A proline in a loop of the phage tail assembly protein marks the spot where both helices of an 86-residue minibinder meet this target. No experimental measurements lie behind what follows: the structures and their effects on binding are all computational predictions.

Target sequence: MALLNKDAILKADDMVFEDIPVPEWGGDIRLKTMTGTQRDAFEDKSMDQRGKDPKMNLTNFRARLLALCIVNEDGRRVFSDGEITLLGQKSANVLERLFNKAREMNGMDDKDVEELTKGFSDVPKEVSTSD

Starting binder sequence: DDDDDDDDDDDDDEDADRRRRRRLMKRLERIIERLMKKLREIRRKLKELGDDEDAKKERMELKKEYMRLQRMVYKVMFLLAWLSIV

Backbone model:
Amino acid sequence: MALLNKDAILKADDMVFEDIPVPEWGGDIRLKTMTGTQRDAFEDKSMDQRGKDPKMNLTNFRARLLALCIVNEDGRRVFSDGEITLLGQKSANVLERLFNKAREMNGMDDKDVEELTKGFSDVPKEVSTSD
Amino acid sequence: DDDDDDDDDDDDDEDADRRRRRRLMKRLERIIERLMKKLREIRRKLKELGDDEDAKKERMELKKEYMRLQRMVYKVMFLLAWLSIV
């Protein structure tokens, strides 16, 4: 089993696609998993760093994920970042259904989150001060 | 402390999954609360030190820990949102 070089890594097709029927819209939607860059950007844009305490910005959270994941036959995004608000105007029930599927496809299900939280189960030791 | 009173019902996978998710969400919330308390404690200590030149090293170390904990809070908050929004 040989180690991968850069060309082999970049050529490997590691994206997952799935077509989802959406009768409310009269057709199928194709969902694609996020790239690592898209996932990092999605997380970063969910942070609200105004003020002293950490807060989340969850505005259009479902539509923001779906705009990254909905693609056409060529695998290119159908909705741009500037069009997230338009997508967010669609039926909440449909957005929820598509969001849950996109979340499942992108991993981080309940078991994955549970494993990640084991590292946070204890609050870190008391902050050390030299008083 | 963990006060989750969920009795495991392995015979119904959907109900067991929902109970597991609820326990996980509560755990994430408790982690966030504890981390936020630590962040506020560090802010208080930094305010007490002020701009004293004799405390430069202690201020720098506290700021480093603040940034580390802040990143942890954001990560845990994101996980909670990811898990809880449907």
């Amino acid at each position: 089993m040989a180690l991968l070089n850069k060309d082999a890594i970049l050529k490997a097709d590691d994206m997952v696609f799935e077509d989802i029927p959406v009768p409310e819209w009269g057709g199928d939607i194709r969902l694609k998993t996020m790239t690592g860059t898209q996932r990092d950007a999605f997380e970063d844009k969910s942070m609200d760093q105004r003020g002293k305490d950490p807060k989340m910005n969850l505005t259009n959270f479902r539509a923001r994920l779906l705009a990254l994941c909905i693609v056409n036959e060529d695998g290119r995004r159908v909705f741009s970042d500037g069009e997230i608000t338009l997508l967010g105007q669609k039926s909440a029930n449909v957005l929820e259904r598509l969001f849950n599927k996109a979340r499942e496809m992108n991993g981080m299900d309940d078991k994955d989150v549970e494993e990640l939280t084991k590292g946070f189960s204890d609050v870190p030791k008391e902050v050390s001060t030299s008083d | 402390d963990d006060d989750d009173d969920d009795d495991d019902d392995d015979d119904d996978d959907e109900d067991a999954d929902r109970r597991r998710r609820r326990r996980l969400m509560k755990r994430l919330e408790r982690i966030i609360e504890r981390l936020m308390k630590k962040l506020r404690e560090i802010r208080r200590k930094l305010k007490e030190l002020g701009d004293d030149e004799d405390a430069k090293k202690e201020r720098m170390e506290l700021k480093k820990e603040y940034m580390r904990l802040q990143r942890m809070v954001y990560k845990v908050m994101f996980l909670l949102a990811w898990l809880s929004i449907v």

That proline is the target's P54. The binder's second helix runs past it toward a hydrophobic patch around the target's F42, F61 and F99, while the first lies along the target's helix from D110 to F120 and the loop beyond. Each trial makes its replacements in the working design, the best so far, and is compared with it.

Trial 1 makes L24A/K45E, both in the first helix, and in predicted binding it is a step backward from the working design. The leucine rests against the target's D110, V113 and E114, whereas alanine reaches only V113. Position 45 also lets go of the target's T129. Either loss could account for the decline, and neither replacement is kept.

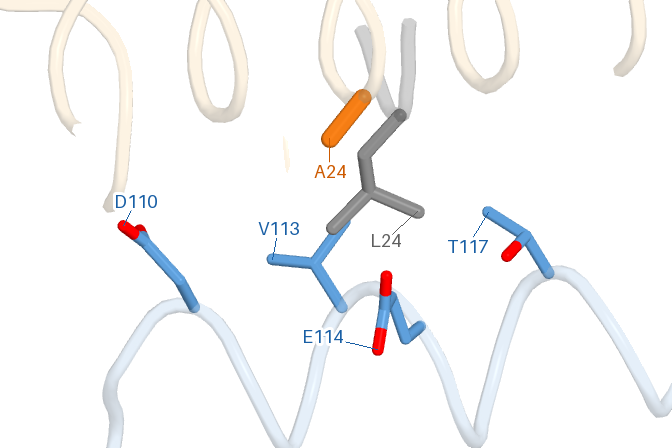
L24A beside the target's D110, V113, E114 and T117, with the old side chain gray, the new one orange and target residues blue. In every panel, a dashed line is a polar contact in that particular model; the text goes by what most predictions agree on, which may be fewer bonds.

In trial 2, the R27K/I85L variant's modelled hold on the target is looser. Position 27 only grazes the target with either side chain. I85, near the binder's C terminus, sits against the target's L58, F61, R62 and F99 and hydrogen-bonds through its backbone to R103, while leucine merely brushes R62. The two are equally hydrophobic, so shape at 85 is the likelier cause.

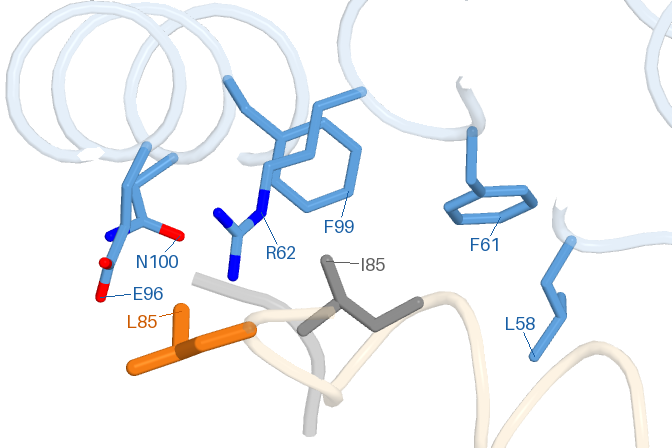
I85L with the target's L58, F61, R62, E96, F99 and N100.

Trial 3, Y74E, makes the predicted interaction much weaker. This second-helix tyrosine lies against M47, Q49 and P54 in the target's loop and hydrogen-bonds to the backbone of D48. Glutamate retains only M47. It also brings a negative charge to a loop containing D48 and D53, which may compound the loss of the ring.

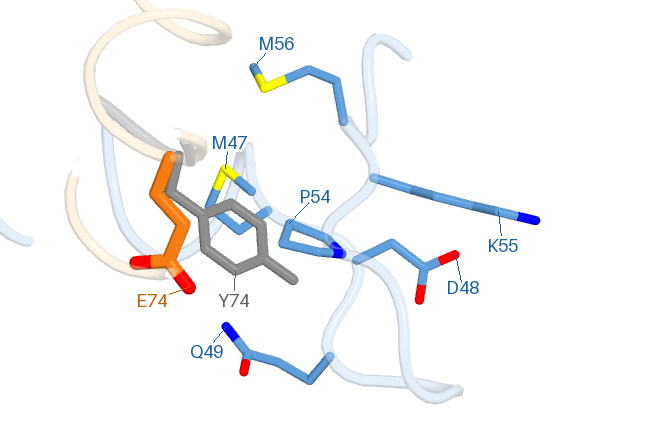
Y74E beside the target's M47, D48, Q49, P54, K55 and M56.

With R43W/Y74F, in trial 4, the binder is expected to bind far less strongly. No reliable pose emerges, so the new contacts cannot be read. Chemically, tryptophan cannot form R43's salt bridge to the target's D53, and phenylalanine lacks the hydroxyl for bonding to the backbone of D48. Two polar links to one loop go together, and their shares cannot be separated.

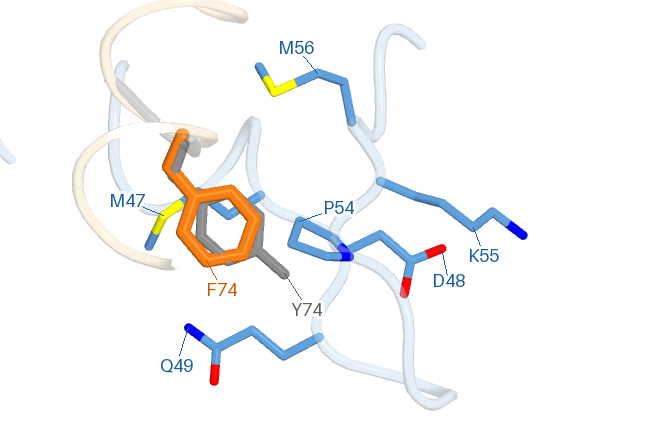
Y74F, laid onto the earlier design's pose, with the target's M47, D48, Q49, P54, K55 and M56.

Trial 5, K38V, is a predicted improvement in binding over the working design. The first-helix lysine only skims the target's loop from V123 to V127, but valine settles against K125, E126 and V127. Nearby, the binder's I31 gains the target's V123 and R34 gains K125, although some contacts near the binder's C terminus lapse. A compact, uncharged side chain probably lets this loop lie closer. K38V is carried forward.

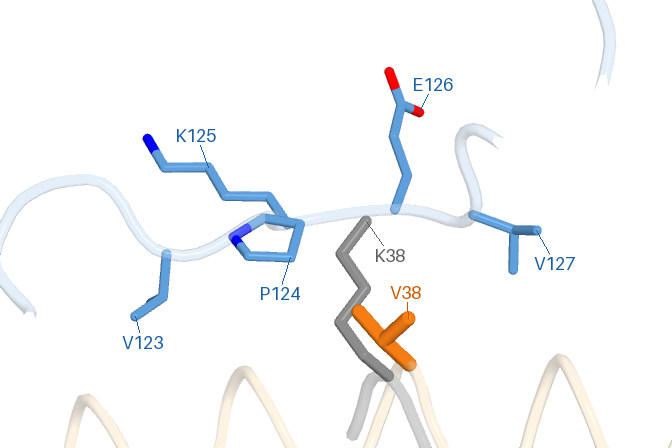
K38V against the target's V123, P124, K125, E126 and V127.

In trial 6, the computed grip of L39K/M72A is neither firmer nor looser. Lysine at 39 gives up leucine's close contact with the target's P54, alanine at 72 largely withdraws from F120 and V123, and the binder's R43 loses its salt bridge to D53. The contacts do not explain why this costs so little. The working design stays as it is.

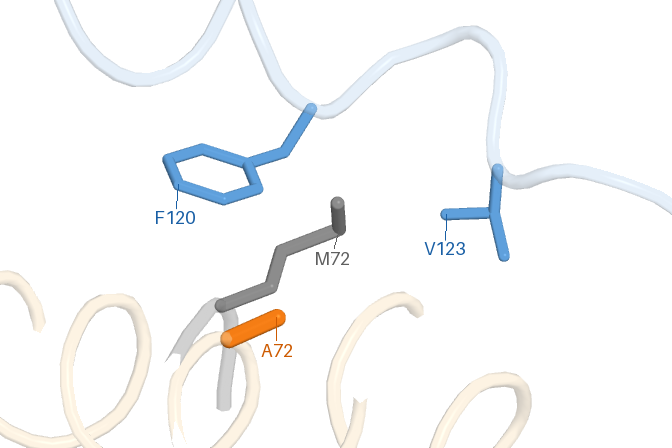
M72A near the target's F120 and V123.

Trial 7 brings L62M/W82L, both in the second helix, and the modelled interaction becomes stronger. Position 62 loses its contact with the target's T129. The tryptophan at 82 spans the target's F42, F61, L65, F99, R103 and M108, while leucine touches just F61, M108 and V113. The smaller residue may fit with less strain, but the contacts alone do not account for the gain, and neither replacement is tested alone. Both join the working design.

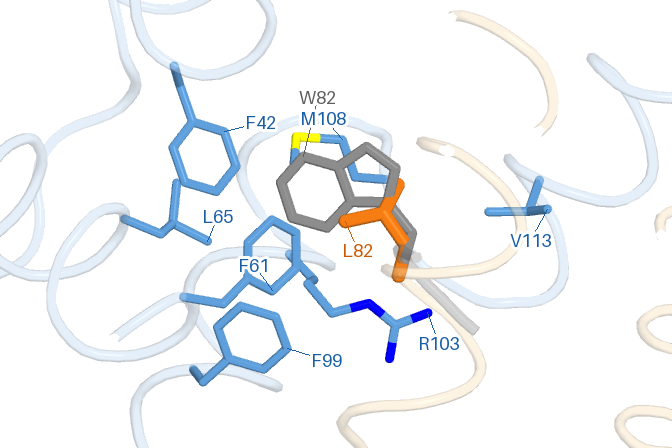
W82L among the target's F42, F61, L65, F99, R103, M108 and V113.

Given L24Q/K75L in trial 8, the binder is predicted to bind much less strongly. The variant has no dependable placement on the target. In the working design, L24 covers the target's V113, E114 and T117, and K75 lies against F120. Polar glutamine may be a poor cover for that helix face, though the change at 75 could matter as well.

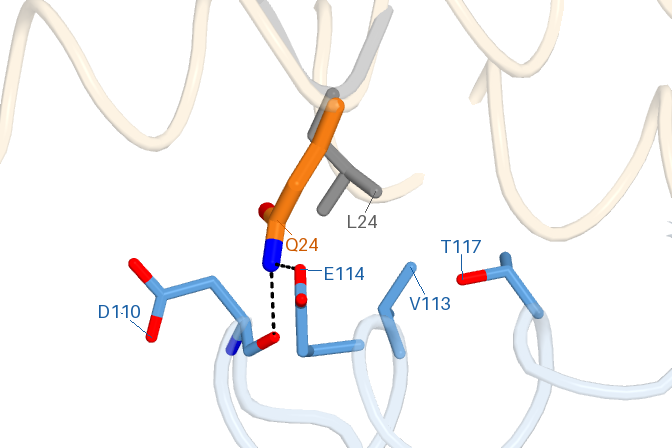
L24Q with the target's D110, V113, E114 and T117.

Trial 9, A81W, is a large step backward in predicted binding. The second-helix alanine fits against the target's L58 and F61. Tryptophan keeps both and adds F42 and M56, but the binder's F78 loses M56 and F61, and its L82 loses F61 too. The big ring seems to gain its contacts by crowding out well-placed neighbors.

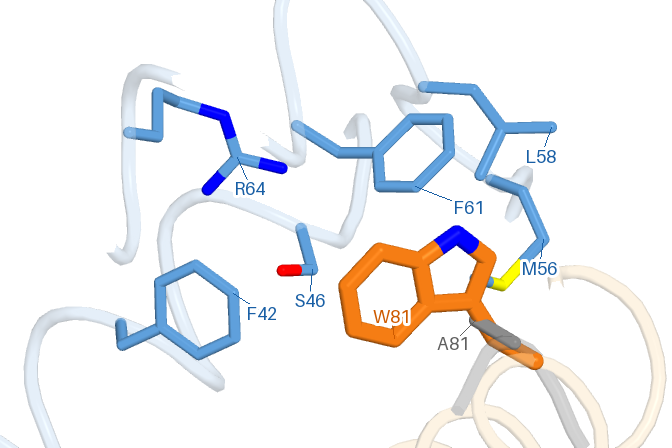
A81W among the target's F42, S46, M56, L58, F61 and R64.

In trial 10, L79S/L83S has a far looser computed hold. L79 lies on the target's V113, L116 and F120, and L83 on D110 and V113. Serine at 79 keeps only V113, and serine at 83 trades its packing for a hydrogen bond to D110. That bond is apparently poor compensation for uncovering the nonpolar side of the target's helix.

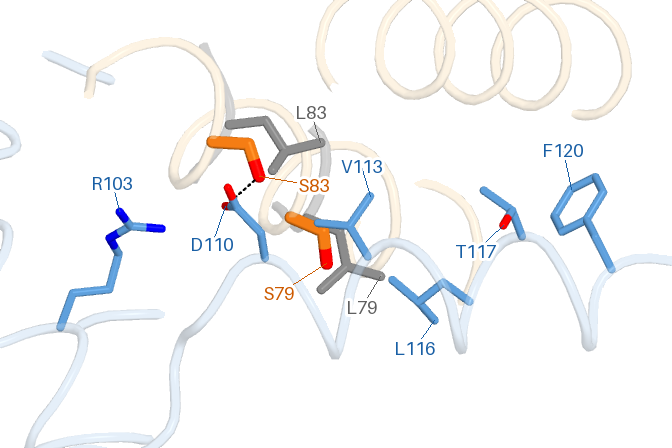
L79S/L83S with the target's R103, D110, V113, L116, T117 and F120.

Trial 11, K64M/M77F, leaves the predicted interaction much weaker. Position 64 has no lasting contact with the target before or after. M77 nestles against the target's P54 and M56, and phenylalanine adds M47 and K55, yet the first helix loses contacts with D53, E114 and V123. A rigid ring may disturb the seating of the binder where flexible methionine adapts.

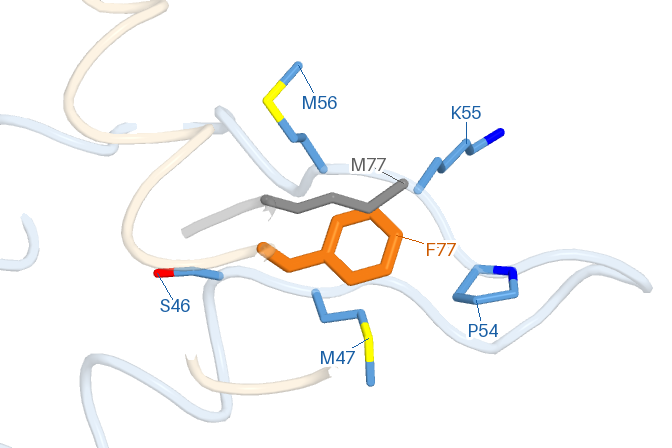
M77F beside the target's S46, M47, P54, K55 and M56.

Edited by L24E/E41W in trial 12, the binder is expected to bind far less strongly. Position 41 touches the target's V127 either way. Glutamate at 24 abandons E114 and T117 and scarcely reaches V113. The pose shifts, and the salt bridges from the binder's R20 and R21 to the target's E114 and D110 disappear. Repulsion between the new glutamate and those acids is a plausible cause, although the tryptophan may contribute.

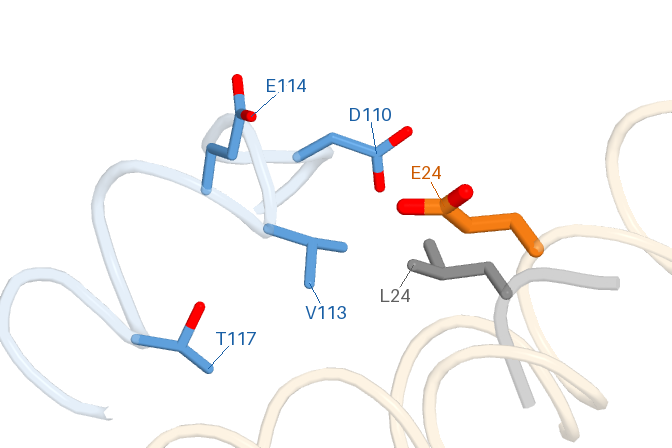
L24E with the target's D110, V113, E114 and T117.

Trial 13, V76W/L83G, is a major setback in modelled binding. Valine at 76 meets the target's F120, whereas tryptophan lands on L116. Glycine at 83 loses V113 and is left skimming D110, and the binder's L24 and L28 come off T117. Added bulk at one position and a gap at the other probably spoil the fit along this target helix, and glycine may also loosen the binder's own helix.

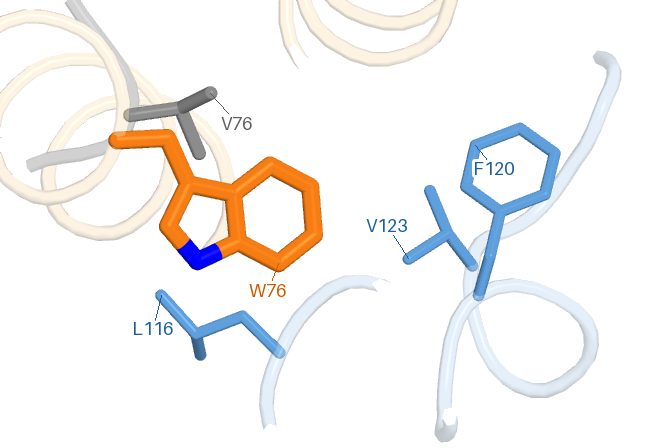
V76W near the target's L116, F120 and V123.

In trial 14, the predicted hold of L39Q/F78Y is looser. L39 only brushes the target's P54 in the working design, so glutamine has little to lose directly. F78 is tucked among the target's F42, E43, S46, M56 and F61, and tyrosine keeps only F42 and E43. The added hydroxyl may stop the ring from seating fully in this largely nonpolar pocket.

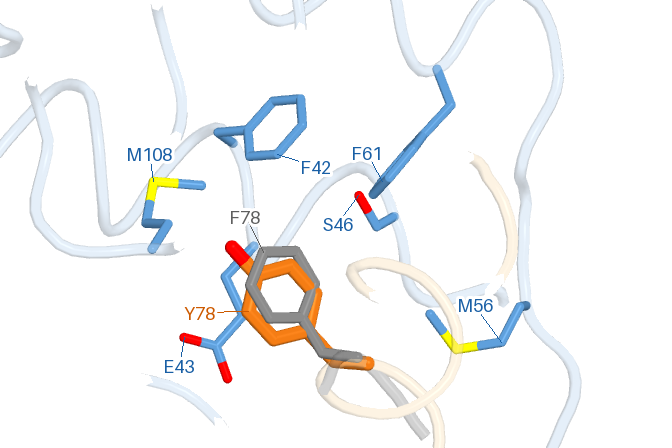
F78Y among the target's F42, E43, S46, M56, F61 and M108.

Trial 15, F78A alone, makes the computed interaction far weaker. Alanine keeps none of the ring's contacts, and the binder's A81 slips off the target's L58 as well. Because nothing else is replaced, this is direct evidence within the predictions that the phenylalanine anchors the second helix.

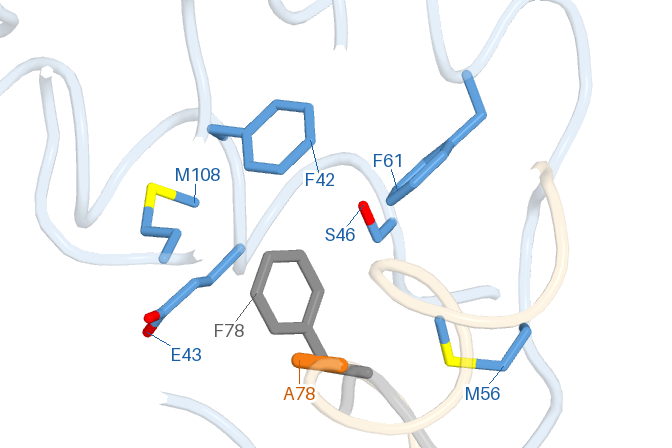
F78A with the target's F42, E43, S46, M56, F61 and M108.

With R43Y/M77I, in trial 16, the binder is predicted to bind much less strongly. It finds no convincing pose, which leaves only the old contacts to reason from. R43 lies along the target's K52 and pairs with D53, while M77 covers P54 and M56. Tyrosine removes the charge and isoleucine branches close to the backbone, and either could upset the fit to this loop.

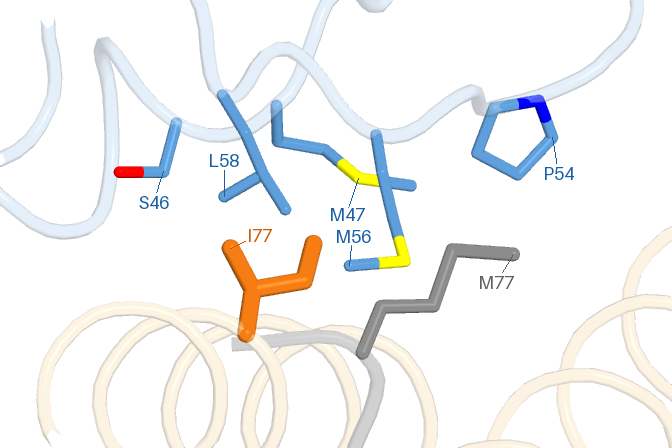
M77I beside the target's S46, M47, P54, M56 and L58.

Trial 17, Y74G/I85L, falls behind the working design in predicted binding. Glycine gives up the tyrosine's packing and hydrogen bond on the target's loop, and leucine at 85 keeps F61 and R62 but loses F99. The decline is milder than with Y74E, albeit from a different working design. Glycine adds no charge, and the binder's Q70 now hydrogen-bonds to the target's Q49, which may cushion the loss.

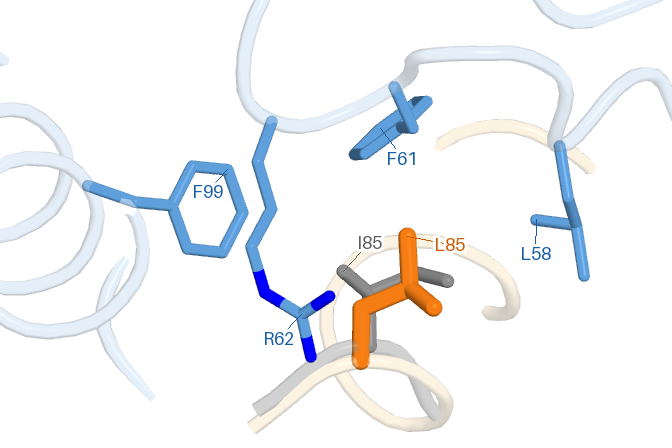
I85L with the target's L58, F61, R62 and F99.

In trial 18, R34Q/I85F has a firmer modelled hold on the target. R34 puts a positive charge close to the target's K125, whereas neutral glutamine rests against it. Phenylalanine at 85 keeps the target's F61, R62 and F99, along with the backbone hydrogen bond to R62, and also reaches L58. Relief of repulsion and a better-filled hydrophobic patch are both reasonable explanations, and the trial cannot separate them. Both replacements are carried forward.

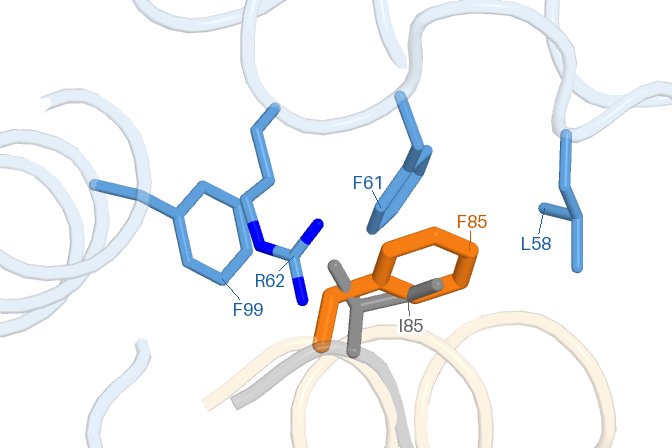
I85F among the target's L58, F61, R62 and F99.

Trial 19, L24V/E61R, makes the predicted interaction neither stronger nor weaker. Valine keeps the target's E114 but loses V113 and T117. The binder's position 61, previously without a steady contact, now hydrogen-bonds to the backbone of the target's S128 and touches S130, while Q34 gains hydrogen bonds to the backbone of V123 and P124. Gains and losses may cancel, and the pair is not adopted.

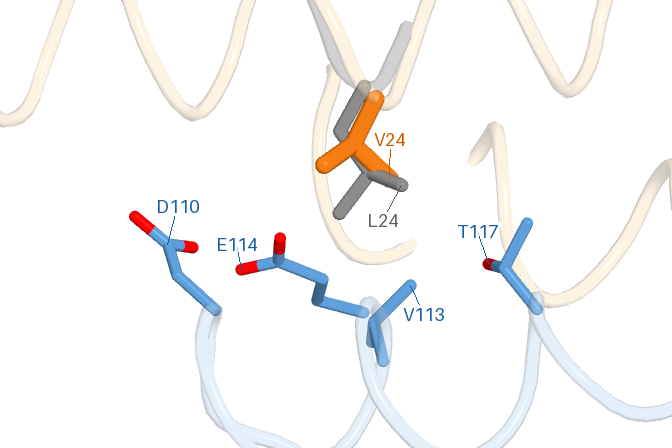
L24V with the target's D110, V113, E114 and T117.

The best design overall carries R34Q/K38V/L62M/W82L/I85F. It is predicted to bind far better than the starting binder, and its interface is modelled with confidence.

Final binder sequence: DDDDDDDDDDDDDEDADRRRRRRLMKRLERIIEQLMKVLREIRRKLKELGDDEDAKKERMEMKKEYMRLQRMVYKVMFLLALLSFV

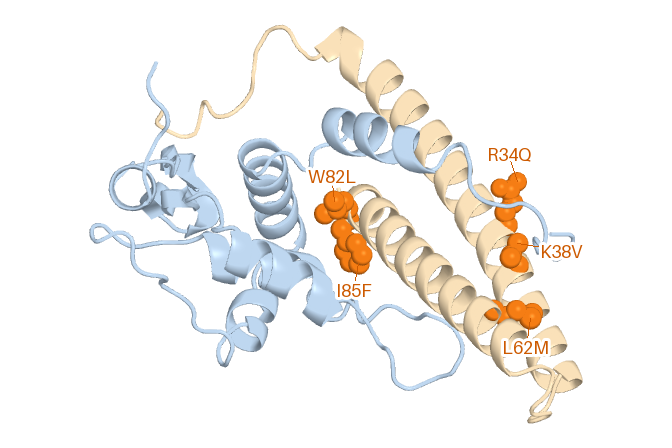
The whole final complex, with the target pale blue, the binder pale orange and side chains that differ from the start shown as orange spheres.

For this target, the predictions favor a second helix with closely fitted hydrophobic side chains. The clearest preferences, from single replacements, are for F78 in the pocket by the target's F42, M56 and F61, small A81 beside it, and Y74 on the loop around P54. Paired replacements also support flexible M77, compact V76, leucines at 79, 82 and 83, and phenylalanine at 85 against the target's L58, F61 and F99.

On the first helix, they favor a nonpolar residue such as leucine at 24, and compact or neutral side chains, V38 and Q34, beside the target's K125. The binder's R20, R21 and R43 supply salt bridges to the target's E114, D110 and D53, though none is tested alone. Positions 39 and 72 appear more forgiving.

The predictions argue against acidic residues at 24 or 74, serine or glycine in place of the leucines at 79 and 83, leucine at 85, and large rings at 43, 76, 77 or 81, bearing in mind that most of these come in pairs. Above all, they favor side chains that fit without displacing their neighbors, even over those that touch more of the target.